Engineer: A helix glutamate sits among aromatic and aliphatic side chains on our target, a putative tail fiber assembly protein from Enterobacterales. The binder is a nanobody, numbered sequentially rather than by an antibody scheme.

Target: MVRSQKCELMKTPFTSAQWQQQAGYEKQHLMGVAKEHIASLQYAVDLKMATDEEQAALAEWKKYCVLLNRVDCSAAPDIQWPELPS

Starting binder: QVQLVESGGGLVQAGGSLRLSCAASRRLEYLLTTAWFRQAPGKEREFVAKINHFMGFTTYGDSVKGRFTISRDNAEYLVYLQMDSLKPEDTAVYYCAAARYPVYGNSAENYKYWGQGTQVTVSS

Co-folded model of the target and the binder:
Amino acid sequence: MVRSQKCELMKTPFTSAQWQQQAGYEKQHLMGVAKEHIASLQYAVDLKMATDEEQAALAEWKKYCVLLNRVDCSAAPDIQWPELPS
Amino acid sequence: QVQLVESGGGLVQAGGSLRLSCAASRRLEYLLTTAWFRQAPGKEREFVAKINHFMGFTTYGDSVKGRFTISRDNAEYLVYLQMDSLKPEDTAVYYCAAARYPVYGNSAENYKYWGQGTQVTVSS
């Protein structure tokens, strides 16, 4: 029942919990971006309308999703993020 | 590929202001993070400022807080560094850097893409 806040002003921009919440928001956003790209590319592949570039892009976005899902937000701010697909 | 080109450097008297621009070859939403670094002769590269293009969150180095402002244009191709109340200690080559992922730390190692730099000289 003890509050952690001291009388002194906090000088750091974020606490550990705030960093973790920020990372969670960004992970959720990037997952949404990836899902949108995958959905449209998957339709092209399923309908046998995909170009070679679209097939390669689909594979890259699926790999990005796998790597992104493995990001551990509890390690914020020391997170190694996967790079967005080209 | 992402290409970055800085401009706006020059000579300015102490107490003056200068605005640097970083032109990106891709829209800024393609670059999740853009930053400014600087390097004075004989010193290590120093973090100046960064902006997260998704959340709009900005971070500043301690030596420039309250004097410098990072921002971007509405066309989403330019990142600015507004430098006010300039001091001789601000003399350096200023570099624009970018990463295609979120960056939370201030280390230059977090950035994959770099411009060639623009010289800022502040005379006393």

Analyst: That is target E26, which initially hydrogen-bonds to binder N52 in CDR2 and Y104 in CDR3. All structures and binding outcomes here are predictions, with no measurements behind them. Each variant is compared with the template, the best design so far.

Engineer: What is the verdict on M55Y?

Analyst: Detrimental, by prediction. In CDR2, M55 rests against target E26. The tyrosine variant has no reliable pose, so contacts cannot explain the loss.

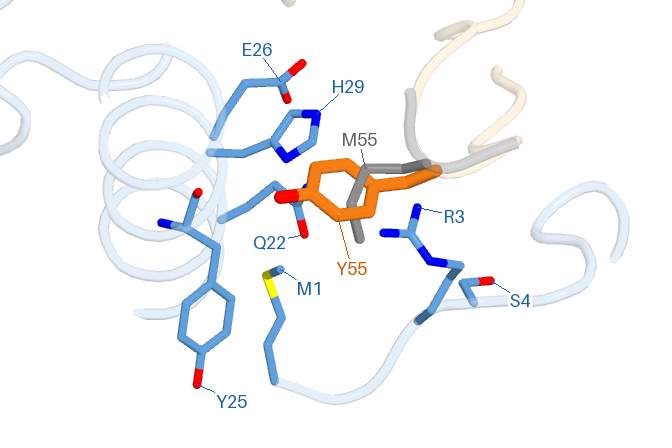
M55Y, with the old side chain gray, the new one orange, and target residues including Y25, E26 and H29 blue. Only one of the repeated predictions is pictured each time, with dashes for its possible hydrogen bonds; the text goes by what most predictions agree on, which may be fewer bonds.

Engineer: How should Y101M rank against the template?

Analyst: Above it in predicted binding, so it becomes the template. The CDR3 tyrosine lies against target W81 and E83, while methionine keeps only W81. The binder shifts, bringing its M55 against target Y25. A flexible side chain may let the loops settle better.

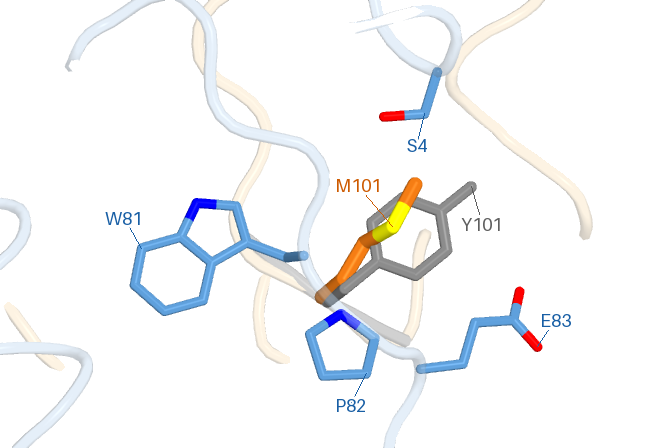
Y101M beside target W81, P82 and E83.

Engineer: Were the binder to carry Y30K/N52R, how would it fare?

Analyst: Far better, as modelled, and both substitutions carry forward. CDR1 position 30 only grazes target L84 either way. Where N52 hydrogen-bonds to target E26, arginine lies along it, forms a salt bridge and hydrogen-bonds to target Q22. Charge pairing is a plausible cause, but the pose shifts and neither substitution is tested alone.

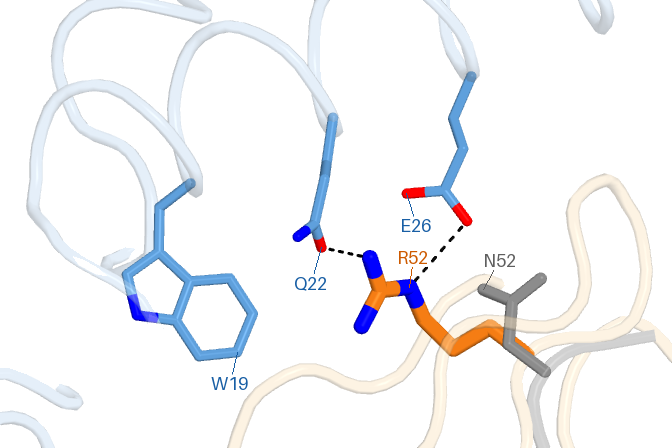
N52R beside target W19, Q22 and E26.

Engineer: True or false: R100E would cost some binding.

Analyst: True, and the predicted loss is large. In CDR3, R100 rests on target L84 and hydrogen-bonds to the backbone of L84 and P85. Glutamate keeps only the backbone-to-backbone bond with L84, and the pose shifts. Its negative charge lands near target E83, suggesting repulsion.

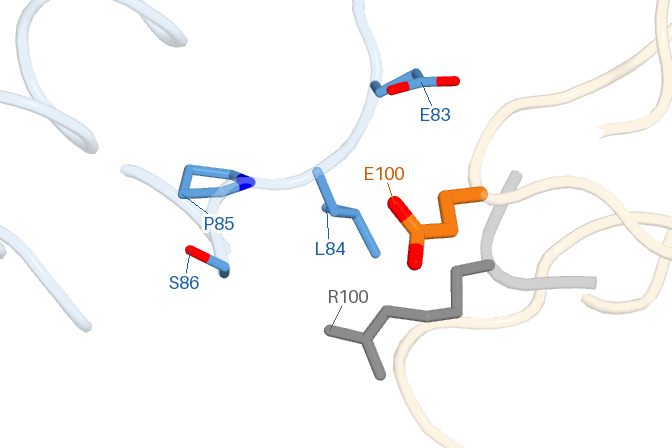
R100E beside target E83, L84 and P85.

Engineer: F54L/M55F would impair recognition of the target. True?

Analyst: Not true; predicted recognition improves, making this the template. In CDR2, F54 touches target Y25, E26 and H29, and leucine trades Y25 for L30. At binder position 55, phenylalanine extends methionine's contact with target Y25 to E26 and H29. Binder F57 also reaches E26. Together, the pair seems to cover the helix better.

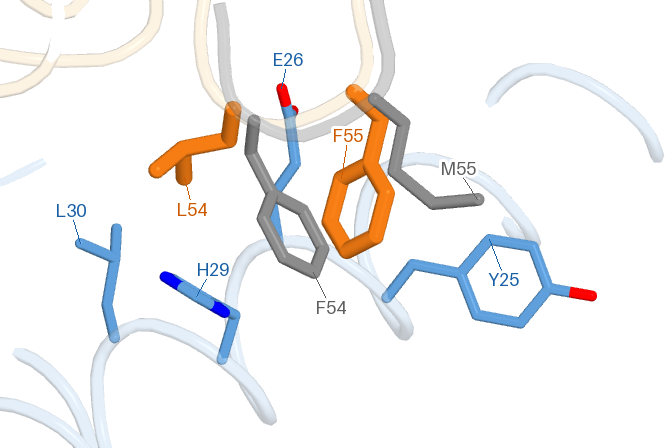
F54L/M55F beside target Y25, E26, H29 and L30.

Engineer: Is binding gained or reduced with R52N/M101Y?

Analyst: Greatly reduced, by prediction. Asparagine hydrogen-bonds to target E26 but lacks arginine's salt bridge and its bond to Q22. M101 by now touches target W81, P82 and E83, whereas tyrosine misses P82. The pose shifts, and either reversion could contribute.

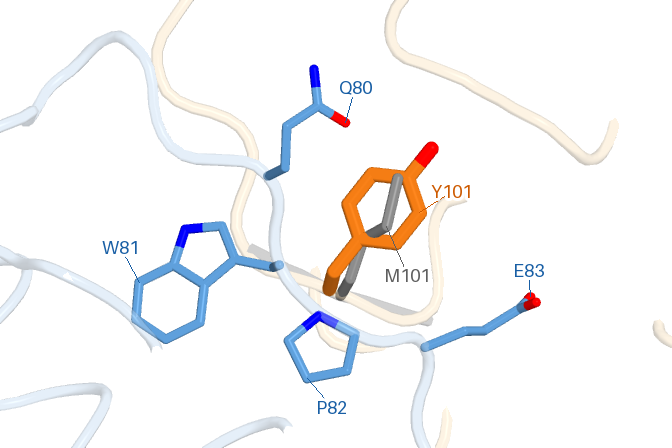
M101Y beside target W81, P82 and E83.

Engineer: Your verdict on K30Y/R100G?

Analyst: Computed to be detrimental. Binder position 30 still only brushes target L84. Glycine keeps the backbone bond to L84 but loses arginine's packing there and its bond to target P85. That suggests the arginine side chain matters, although K30Y may share the blame.

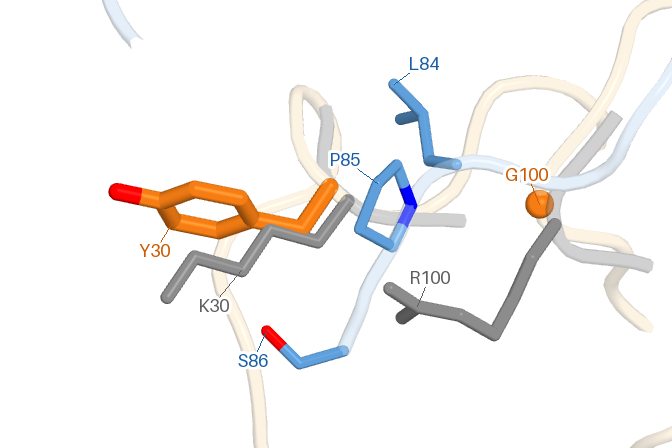
K30Y/R100G near target L84, P85 and S86.

Engineer: Where does F57G/Y104K rank?

Analyst: Far below the template in predicted binding. Binder F57 lies on target Q22 and E26. Binder Y104 nestles among target W19, A23, P77 and W81, hydrogen-bonding to E26 and the A23 backbone. Removing both rings probably sacrifices much packing, but the variant cannot be placed with confidence, so its contacts are unknown.

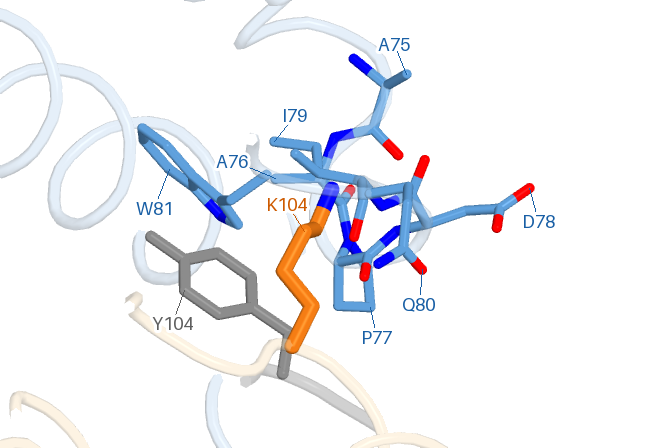
Y104K laid onto the earlier design's pose, near target P77, I79 and W81.

Engineer: How would the binder fare with F57Y/N110D?

Analyst: It is expected to be on par with the template, which stays. Tyrosine preserves phenylalanine's contacts with target Q22 and E26, so either ring seems to serve. In CDR3, N110 scarcely reaches target Q80 and aspartate makes no lasting contact, so little appears to be at stake.

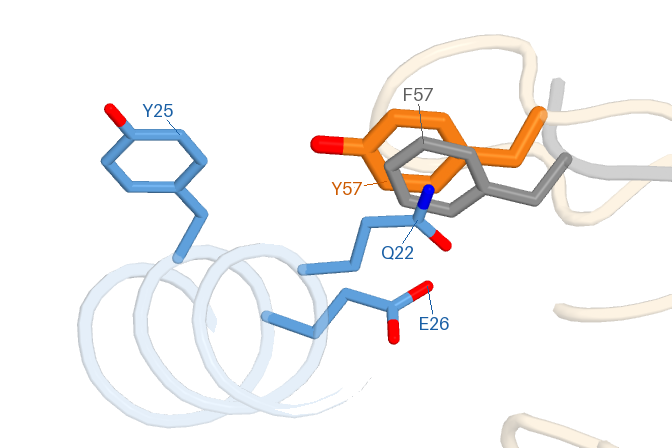
F57Y beside target Q22, Y25 and E26.

Engineer: True or false: L54Q would sacrifice some binding.

Analyst: False; predicted binding holds about level, and the template keeps leucine. Glutamine retains the contacts with target E26, H29 and L30, adding hydrogen bonds to H29 and the E26 backbone. These may be offset by the cost of shedding water, or by the bonds that binder R100 and Y104 lose to the target backbone.

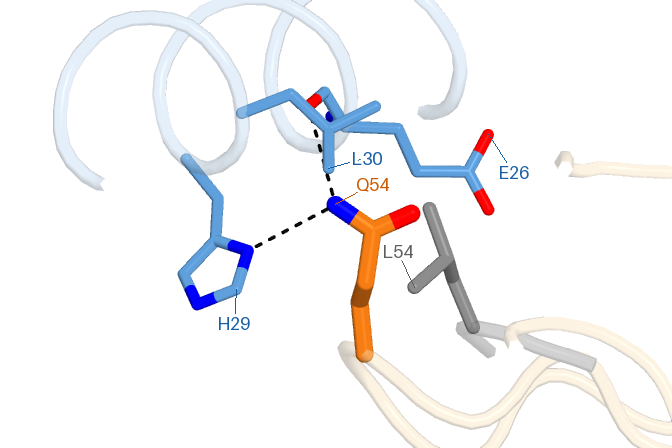
L54Q beside target E26, H29 and L30.

Engineer: R52T/Y104M would impair recognition. Is that true?

Analyst: True, in the predictions. Threonine hydrogen-bonds to target E26 but gives up the salt bridge and the Q22 bond. Methionine occupies tyrosine's place among target W19, A23, P77 and W81 without its hydrogen bonds. Lost polar contacts at either position could explain the decline.

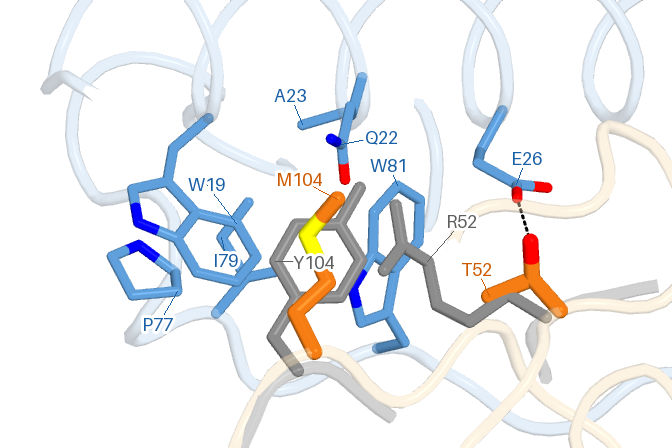
R52T/Y104M among target W19, Q22, E26 and W81.

Engineer: Does F55N/P102Y gain or lose binding?

Analyst: It is predicted to lose a great deal. In CDR3, P102 fits against target E26, L30 and W81. The variant docks differently, with tyrosine at target H37, W61 and S86. Binder position 55 leaves target Y25, E26 and H29 to bond with the P85 backbone. Perhaps tyrosine cannot fit proline's space, though losing the phenylalanine may also matter.

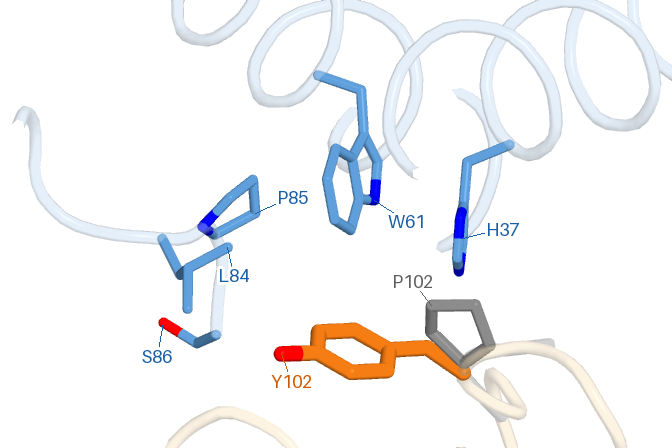
P102Y near target H37, W61 and S86, with the old binder laid onto the new pose.

Engineer: And the verdict on L32R/M101L?

Analyst: Strongly detrimental, as modelled, with a different pose. In CDR1, L32 sits against target L30 and L84, whereas arginine merely skims target M10 and F14. Leucine at 101 loses methionine's contacts with target W81, P82 and E83. A charge probably suits the target's leucine patch poorly, but the two effects cannot be separated.

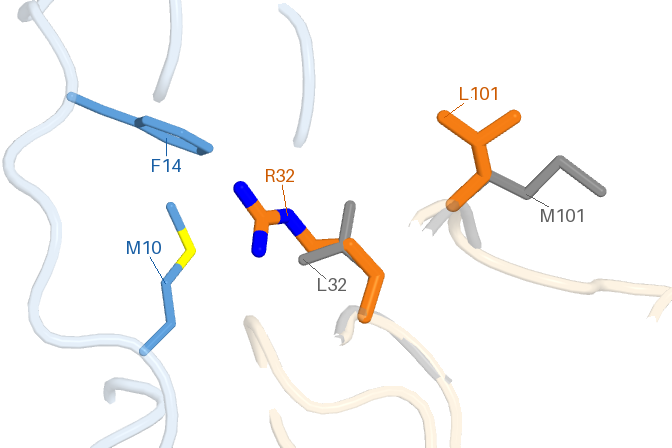
L32R/M101L with target M10 and F14, the old binder laid onto the new pose.

Engineer: How does L54Q/R100W rank?

Analyst: Far below the template, by prediction. Glutamine again hydrogen-bonds to target E26 and H29, and since it is neutral alone, R100W is the likely cause. Tryptophan keeps the backbone bond to target L84 but leans on E83, losing the L84 packing and the P85 bond. Bulk apparently cannot replace arginine.

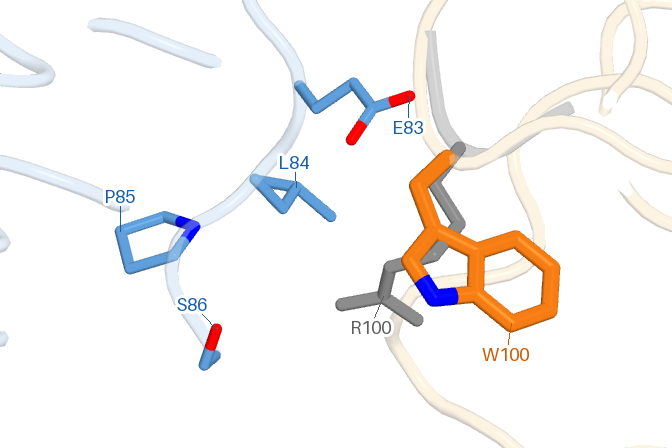
R100W beside target E83, L84 and P85.

Engineer: Were the binder to carry K30T/R52P, how would it do?

Analyst: Far worse in computed binding. Threonine, like lysine, hardly reaches the target. Proline loses arginine's hold on target Q22 and E26, and as the pose shifts, binder L54 and F57 also leave E26. Proline may distort CDR2 as well as remove the charge, though it is not tested alone.

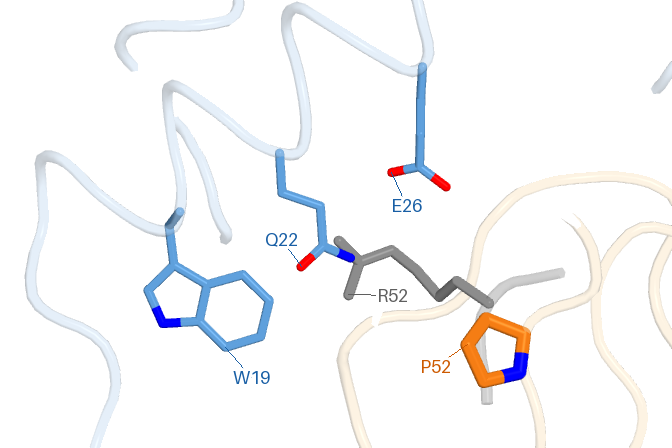
R52P near target W19, Q22 and E26.

Engineer: True or false: R52G/F57N would cost binding.

Analyst: True, predicted binding falls. Binder R52 and F57 both engage target Q22 and E26, whereas glycine makes no stable contact and asparagine just grazes Q22. The contacts do not explain why this costs less than some other variants that lose R52.

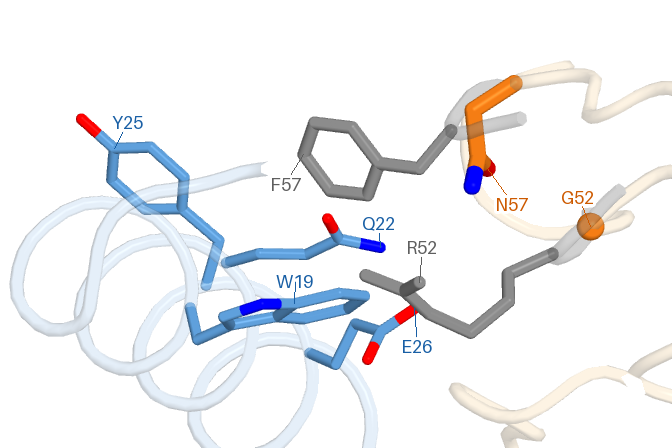
R52G/F57N near target Q22, Y25 and E26.

Engineer: L32F/R100T would impair recognition. True?

Analyst: True, and severely in the predictions. Phenylalanine keeps leucine's contacts with target L30 and L84. Threonine retains the backbone bond to L84 but loses arginine's packing there and its bond to target P85. That loss may matter, as may crowding by the larger ring.

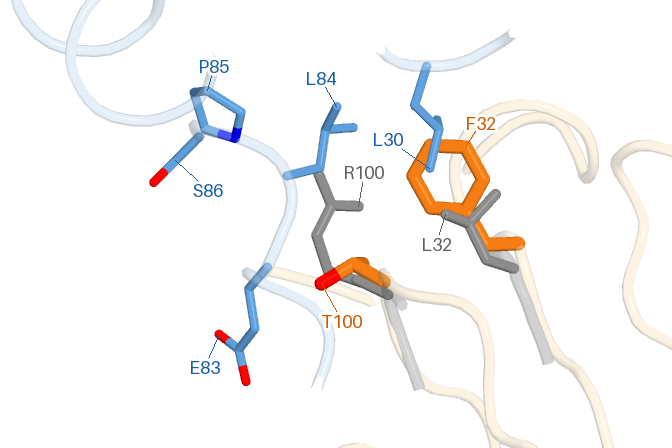
L32F/R100T beside target L30, L84 and P85.

Engineer: Which design is best overall?

Analyst: The one carrying Y30K/N52R/F54L/M55F/Y101M. It is predicted to bind far better than the start, with a confidently modelled interface.

Its sequence: QVQLVESGGGLVQAGGSLRLSCAASRRLEKLLTTAWFRQAPGKEREFVAKIRHLFGFTTYGDSVKGRFTISRDNAEYLVYLQMDSLKPEDTAVYYCAAARMPVYGNSAENYKYWGQGTQVTVSS

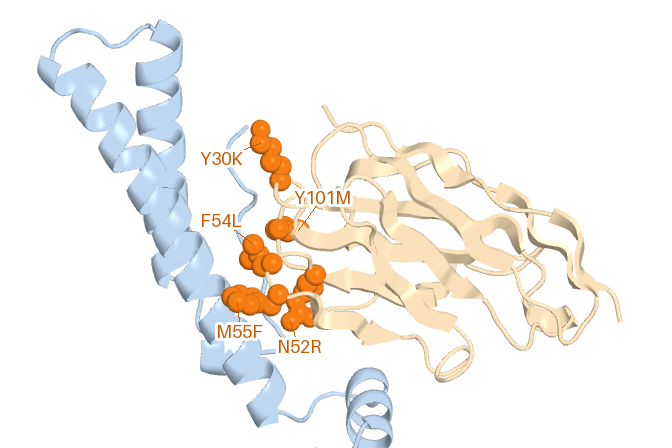
The final complex, with the target pale blue, the binder pale orange and side chains that differ from the start as orange spheres.

Engineer: What does this target want from a binder?

Analyst: Along the helix, the predictions favor arginine at binder position 52, pairing with target E26 and reaching Q22. Around it they favor leucine or glutamine at 54, phenylalanine at 55, and phenylalanine or tyrosine at 57.

Along the target's C-terminal loop, they favor binder R100 against L84 and P85, flexible M101 against W81, and a retained salt bridge from binder K112 to E83. Binder L32, P102 and Y104 span helix and loop with nonpolar packing, and the tyrosine adds hydrogen bonds. Several of these preferences rest on paired substitutions, and K112 is never varied.

The predictions disfavor replacing either interface arginine, placing an acid near target E83, or stripping the aromatic rings at binder positions 57 and 104. More tentatively, they argue against charge at 32 and bulk at 102.